# A nanobody against a helicase associated domain

A phenylalanine on a helix, with a valine and a short loop nearby, gives this site its hydrophobic character. It belongs to a helicase associated domain-containing protein from Prevotellaceae.

Target sequence: MTQDERWVVKWREVMDFMTVNKRRPSKFVDEERGMRNWWKHQQKLFNAGELKEERVEMFNQLLELGERYKHINQWM

Starting nanobody: QVQLQESGGGLVQAGGSLRLSCAASGRTGYIQTMGWFRQAPGKEREFVATVSLRTGSTVYADFVKGRFTLSRDNAKNMVYLQMNSLKPEDTAVYYCGAERKASLSTRAEDYNYWGQGTQVTVSS

This is the structural model for those sequences.
């Protein structure tokens, strides 16, 4: 599996997690730590303008979904 | 690269209105926050208003106090600053800034991209 294919697989894993669980992955839950650490790394690259060009639109979709669930616990 | 181009500046009488526009082009997918700063001669660049392109949340400087309204059009990669009840003290070059972080920062040094500025002159 290429690096680009691995990136898309992880992206889909994080997107699916948030869709099902209605929250962001947590660094405090063992099963979720990998997703959260991956996100943190991508965010660092994004903030620096260094994320590979073909990944920027997909990462923006992830950020939009994450924003939707940032405050979900405040409503429940 | 991200390029920002301001427009809509000019000369207006006190009490009048202007609408500033800022168009973003290039790698606009990186932009999370867009804002306006102003600089009068001999002064530092001063925060005016900023907006999250993701949520639409806005922050205004205290001196704005309801006179200016910041809005966005994500489909066109545009933000607009509607300036009403203009005063001679509002005379400055107005700069559009953009940030890769969604921090809604009021500090000029946190902005990654800048336009060339547009002159606003308010006469008595």
């Amino acid at each position: 599996m290429t690096q680009d294919e691995r990136w898309v697989v992880k992206w889909r894993e994080v997107m699916d997690f948030m869709t099902v669980n209605k929250r962001r992955p947590s660094k405090f839950v063992d099963e979720e730590r990998g997703m959260r650490n991956w996100w943190k790394h991508q965010q660092k690259l994004f903030n620096a303008g260094e994320l590979k060009e073909e990944r920027v639109e997909m990462f923006n979709q992830l950020l939009e979904l994450g924003e939707r669930y940032k405050h979900i616990n405040q409503w429940m | 690269q991200v390029q920002l181009q301001e427009s809509g500046g000019g000369l207006v009488q006190a009490g009048g209105s202007l609408r500033l526009s800022c168009a973003a082009s290039g790698r606009t997918g990186y932009i999370q926050t867009m804002g306006w700063f102003r600089q009068a001669p001999g002064k530092e660049r001063e925060f005016v208003a900023t907006v999250s392109l993701r949520t639409g949340s806005t922050v205004y400087a205290d001196f704005v106090k309801g006179r200016f309204t910041l809005s966005r059009d994500n489909a066109k990669n545009m933000v607009y600053l509607q300036m009403n009840s203009l005063k001679p003290e509002d005379t400055a070059v107005y700069y559009c800034g953009a940030e890769r972080k969604a921090s809604l920062s009021t500090r000029a040094e946190d902005y990654n991209y800048w336009g060339q500025g547009t002159q606003v002159t308010v006469s008595s």

All structures and binding outcomes here were computed, not measured. Numbering is sequential along each chain, not by an antibody scheme.

That phenylalanine, target F46, lay against Y30 and Q32 of the nanobody's CDR1, and Q32 also hydrogen-bonded to target N60. CDR2 reached toward target E67, and CDR3 lay by target N47.

## The two edges of the site

Trial 1 made T55G/R100F. In CDR2, T55 had rested on target E67; in CDR3, R100 had lain along target N47, A48 and G49, hydrogen-bonding to the N47 backbone. With the pair in place, predicted binding rose, and it became the running best. G55 only grazed E67, while F100 covered N47 and G49, a flat stretch that may suit a ring. Binder R27 gained a hydrogen bond to the target G49 backbone, and R54 a salt bridge to target E64. Binder Y30 lost its own bond to G49 and its packing against target L51.

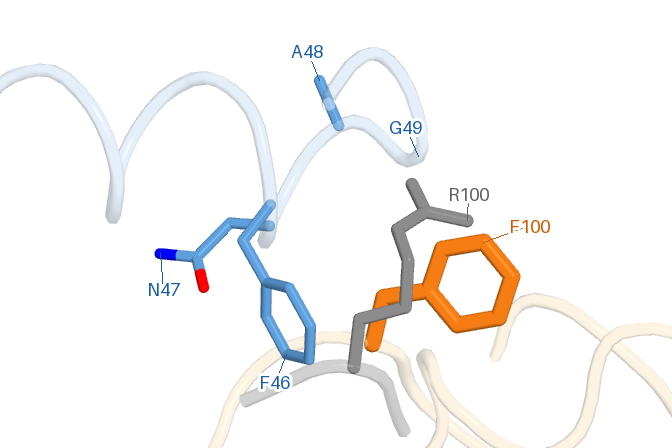
R100F beside target F46, N47, A48 and G49, with the old side chain gray, the new one orange and target residues blue. The close-ups each come from a single predicted structure, whose polar contacts are dashed; the text follows the consensus of the predictions, so the two can differ.

## CDR1 and CDR2 around target N60

Trial 2 made G29K/Y30Q. The G29 backbone had hydrogen-bonded to target N60, while Y30 lay against target F46, G49, E53 and V56 and bonded to the L51 backbone. Here the pair lowered predicted binding sharply. No reliable pose emerged, perhaps because glutamine cannot cover that patch as a ring does.

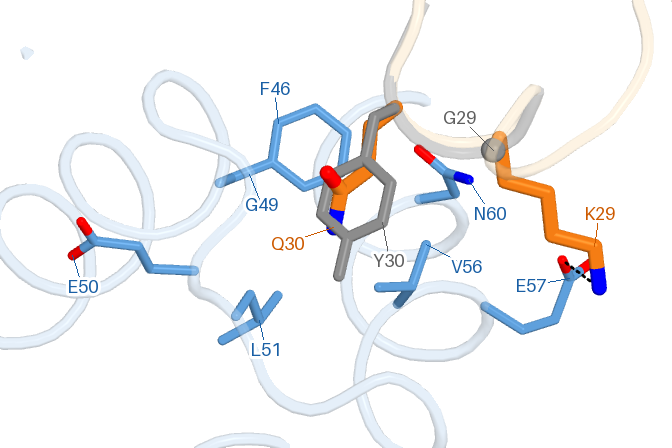
G29K/Y30Q near target F46, V56 and N60.

Trial 3, G29I/R54S, altered two partners of target N60. R54 had hydrogen-bonded to it, lain along target L63 and E67, and paired with E64. Relative to the running best, this was predicted to be a far poorer binder. Its placement was uncertain; a branched side chain may strain a backbone shaped around glycine.

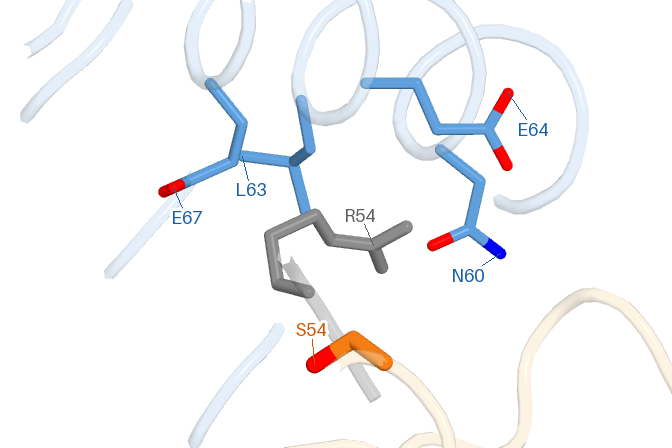
R54S near target N60, L63, E64 and E67.

Trial 4, R54W/F100Y, replaced the same arginine and the ring over target N47 and G49. With these in place, modelled binding fell steeply. Without a dependable pose, tryptophan's bulk could not be separated from tyrosine's added hydroxyl.

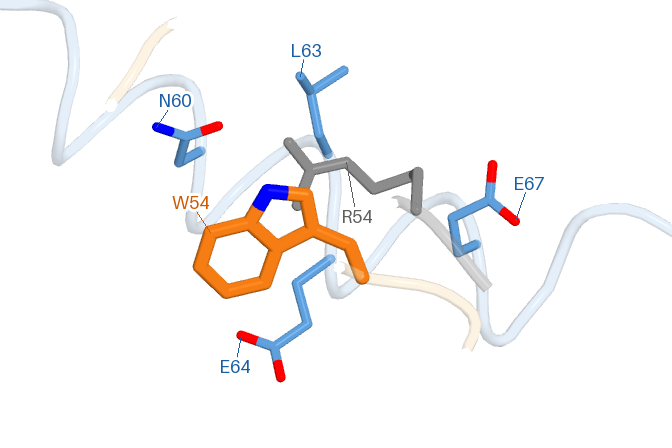
R54W near target N60, L63, E64 and E67.

Trial 5 made R27G/L53P. R27 had formed a salt bridge with target E53 and bonded to the G49 backbone, whereas binder L53 only brushed target E64. Here the pair greatly lowered expected binding, and docking was uncertain. Glycine cannot pair with a carboxylate, and proline may have distorted CDR2.

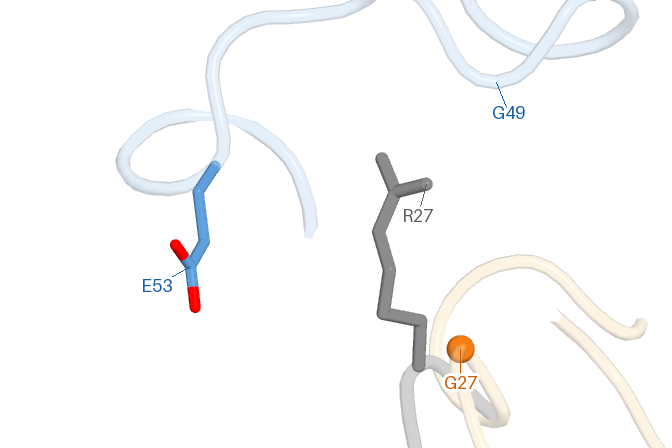
R27G near target G49 and E53.

Trial 6, R54I/K101H, replaced the arginine paired with target E64 and a lysine resting on target N47. The model made this a much poorer binder than the running best, with no settled pose. Losing positive charge beside an acidic site may have contributed.

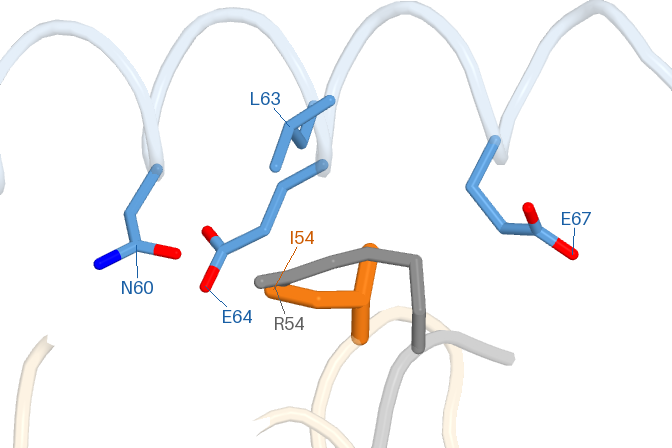
R54I near target N60, L63, E64 and E67.

Trial 7, R27Y/G29W, changed the CDR1 residues bonded to target E53, G49 and N60. With both in place, predicted binding dropped heavily. No convincing complex formed; tyrosine cannot make the salt bridge, and tryptophan may have crowded the target helix.

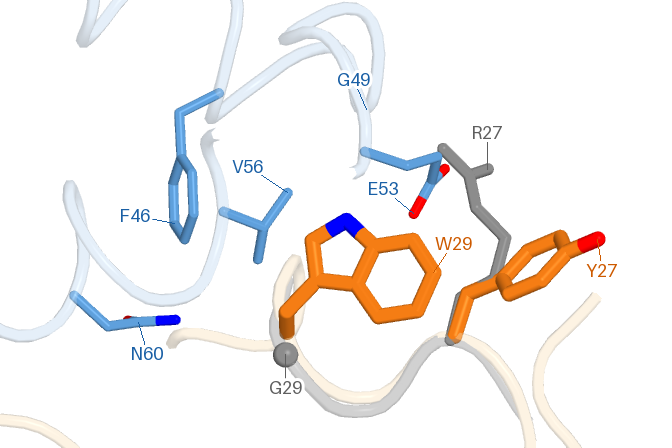
R27Y/G29W laid onto the earlier pose, near target G49, E53 and N60.

Trial 8, G29M/Y30N, replaced the glycine at target N60 and the ring against target F46 and V56. Here the substitutions cut computed binding severely and left the pose unresolved. Asparagine is probably too short and polar for that surface.

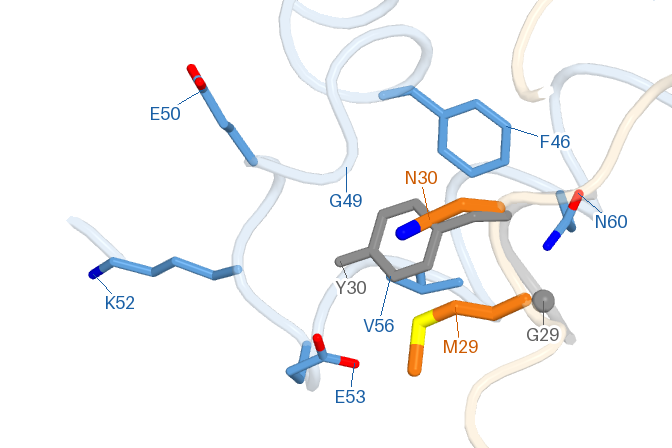
G29M/Y30N laid onto the earlier pose, near target F46, V56 and N60.

Trial 9, G29L/Y30R, revisited those two residues and their contacts. The variant was predicted to bind far more poorly than the running best and found no firm placement. Arginine might have complemented nearby glutamates, but any benefit apparently could not offset losing both ring and glycine.

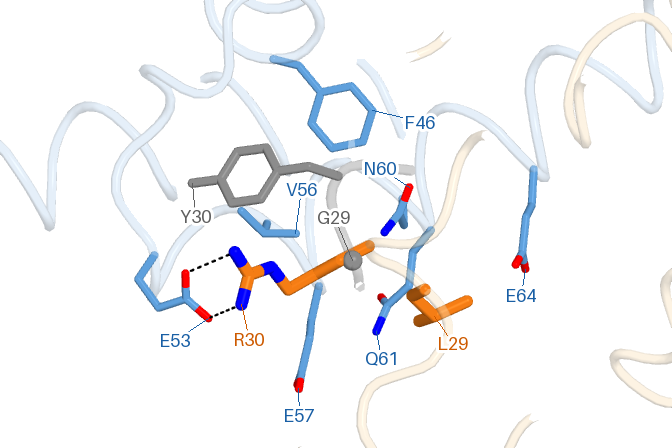
G29L/Y30R near target F46, E53, V56 and N60.

## CDR2 and CDR3 on either side of target F46

Trial 10, R54S/F100H, replaced the arginine along target N60 to E67 and the ring over target N47 and G49. With these in place, expected binding fell a long way. The pose was unreliable; both new side chains are smaller and may have left too little surface buried.

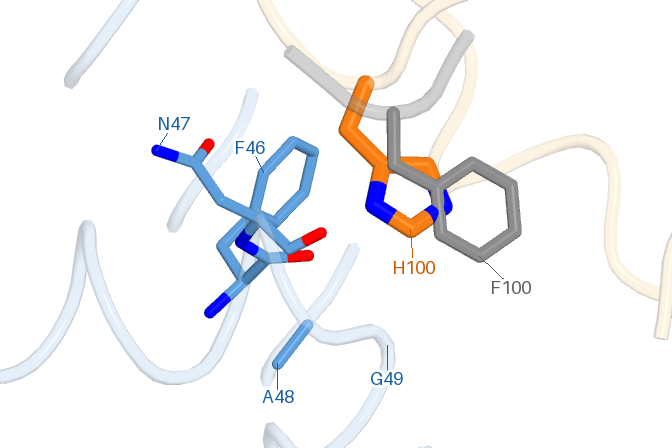
F100H near target F46, N47, A48 and G49.

Trial 11 made L53R/R54Y, changing the leucine that skimmed target E64 and the arginine paired with it. Here the pair raised predicted binding greatly and became the running best. Y54 kept a hydrogen bond to target N60 and lay across N60, L63, E64 and E67, so the salt bridge was dispensable. R53 only grazed N60, and binder Y30 regained contact with target L51. Plausibly the ring covered the helix well while R53 preserved positive charge near its glutamates.

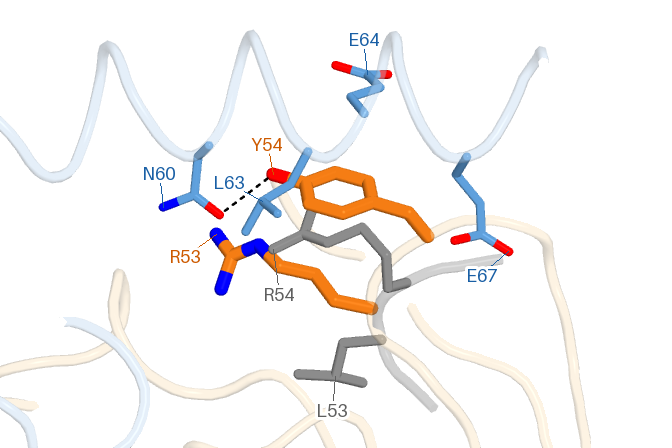
L53R/R54Y near target N60, L63, E64 and E67.

## The patch at target F46 and its neighbours

Trial 12 made Y30S/F100Y. Y30 had covered target F46, G49, L51 and V56, and F100 target N47 and G49. Against the new running best, this was modelled as a far poorer binder, without a credible pose. Serine would leave most of the hydrophobic patch bare.

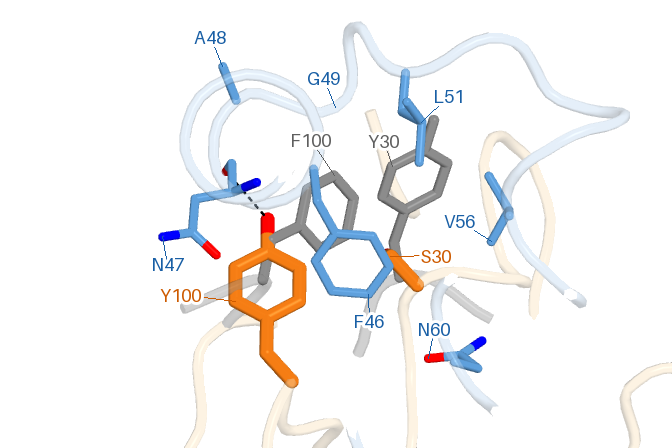
Y30S/F100Y near target F46, N47, G49 and V56.

Trial 13, Y30A/R53Q, removed the same ring and the arginine skimming target N60. With these in place, predicted binding fell drastically and placement was doubtful. Lost packing is a likely cause, though a charge went too.

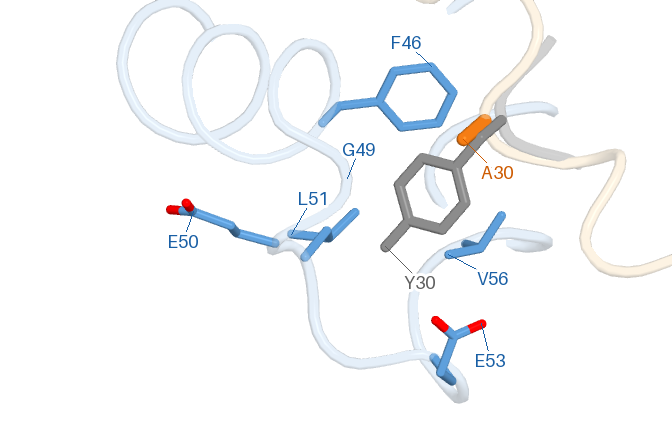
Y30A laid onto the earlier pose, near target F46, L51 and V56.

Trial 14, G29P/F100A, changed the glycine bonded to target N60 and the ring on target N47 and G49. Here the pair lowered computed binding steeply, leaving no trustworthy pose. Proline restricts the backbone and lacks an amide hydrogen, while alanine offers little cover.

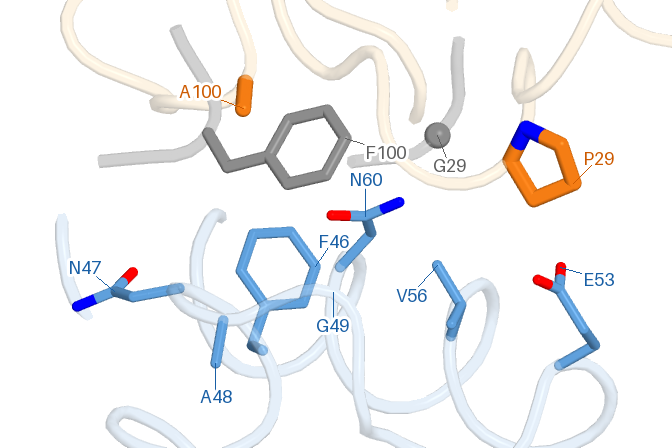
G29P/F100A near target N47, G49 and N60.

Trial 15 made Y30F/Y54A. Besides their packing, Y30 had hydrogen-bonded to the target L51 backbone and Y54 to target N60. The result was predicted to be a better binder, and became the running best. Both bonds were gone, but F30 still covered target F46, G49, L51 and V56. A54 touched target L63 and E67, and binder R53 now rested against N60. The ring at 30 evidently mattered more than its hydroxyl, and alanine may have let R53 settle closer.

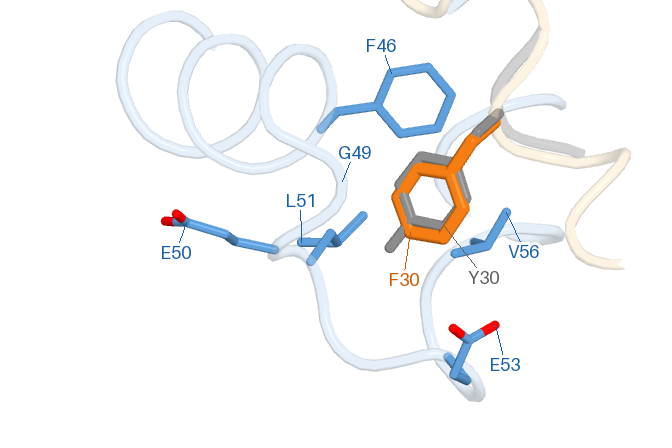
Y30F near target F46, G49, L51 and V56.

Trial 16, G29R/F100Y, again replaced the glycine at target N60 and the ring over target N47 and G49. With these in place, expected binding plunged, and no pose was dependable. Crowding at 29 would fit the earlier variants, though the tyrosine may have contributed.

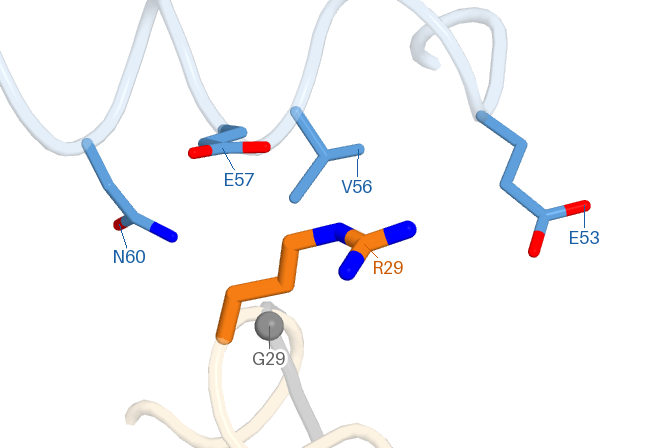
G29R near target E53, V56, E57 and N60.

Trial 17, F30Y/R53Y, changed the ring on the target F46 patch and the arginine against target N60. Here the pair greatly lowered predicted binding. Y30 kept the packing and recovered its bond to the target L51 backbone, but Y53 made no lasting contact. Binder A54 lost target L63, while framework K76 gained a hydrogen bond to N60. Since Y30 had served in earlier running bests, losing R53 is the likelier cause.

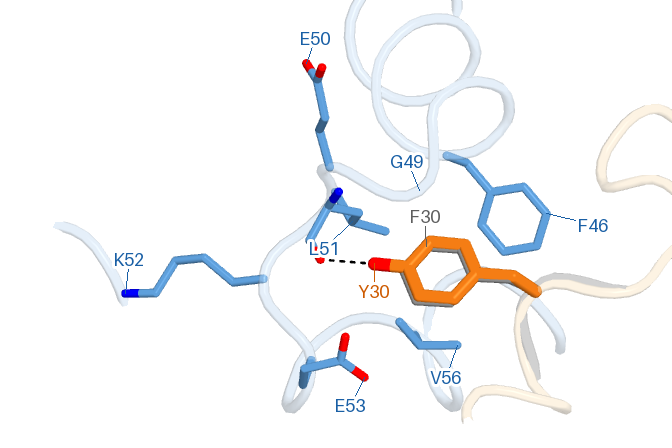
F30Y near target F46, G49, L51 and V56.

Trial 18, F30W/A54R, enlarged that ring and the alanine touching target L63 and E67. Relative to the running best, the model gave a much poorer binder, with uncertain docking. Tryptophan may have overfilled the patch, or R54, tolerated earlier, may have sat badly beside R53.

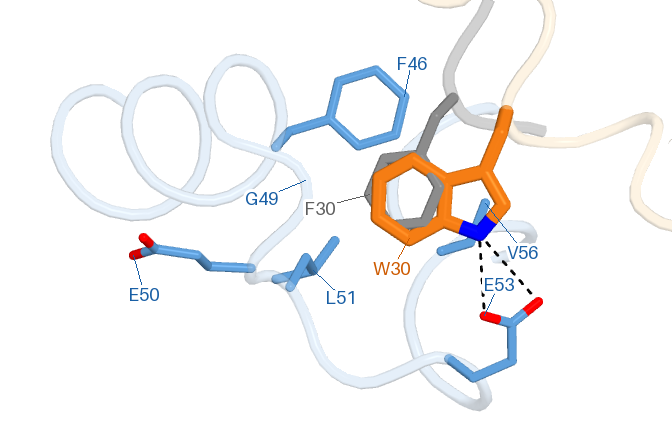
F30W near target F46, G49, L51 and V56.

Trial 19, F30Y/Q32Y, altered both residues lying against target F46; Q32 had also hydrogen-bonded to target N60. With these in place, predicted binding fell sharply, and no pose was secure. Suspicion falls on Y32, which replaced a slim amide with a bulky ring.

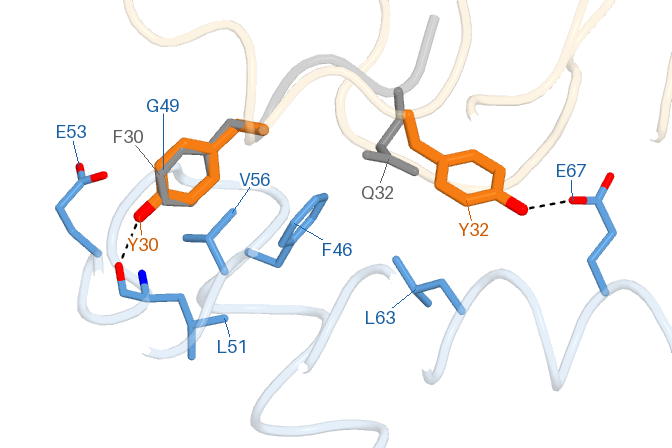
F30Y/Q32Y near target F46, L51, V56 and L63.

## The whole interface

The overall best came from trial 15, carrying Y30F/L53R/R54A/T55G/R100F relative to the start. It was predicted to bind far better, with a confidently modelled interface.

Final nanobody: QVQLQESGGGLVQAGGSLRLSCAASGRTGFIQTMGWFRQAPGKEREFVATVSRAGGSTVYADFVKGRFTLSRDNAKNMVYLQMNSLKPEDTAVYYCGAEFKASLSTRAEDYNYWGQGTQVTVSS

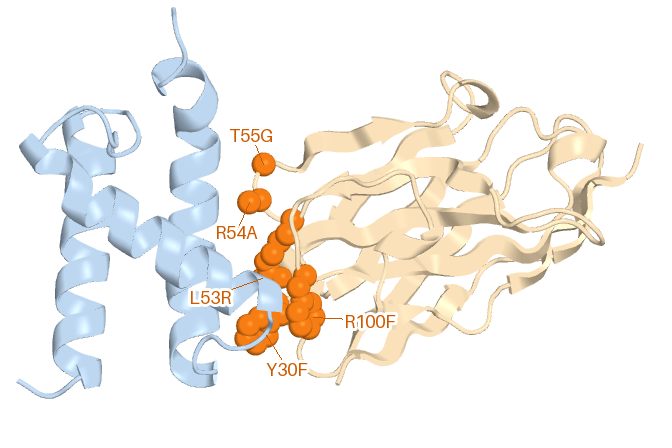
The final complex, target pale blue and binder pale orange, with side chains that differ from the start as orange spheres.

Substitutions always came in pairs, so preferences at single positions are inferences. The predictions favor a phenylalanine-sized ring at binder position 30, against target F46, G49, L51 and V56, and phenylalanine at 100, over target N47 and G49, with K101 alongside. They favor arginine at 27 for target E53, and G29, Q32 and R53 around target N60. Position 54 accepted alanine or tyrosine when R53 was beside it, and 55 needed no side chain.

The predictions argue against any side chain at 29, against small, non-aromatic or oversized residues at 30, and against giving up R27, Q32, R53 or F100. Overall they favor close aromatic packing flanked by positive charge over simply adding hydrogen bonds.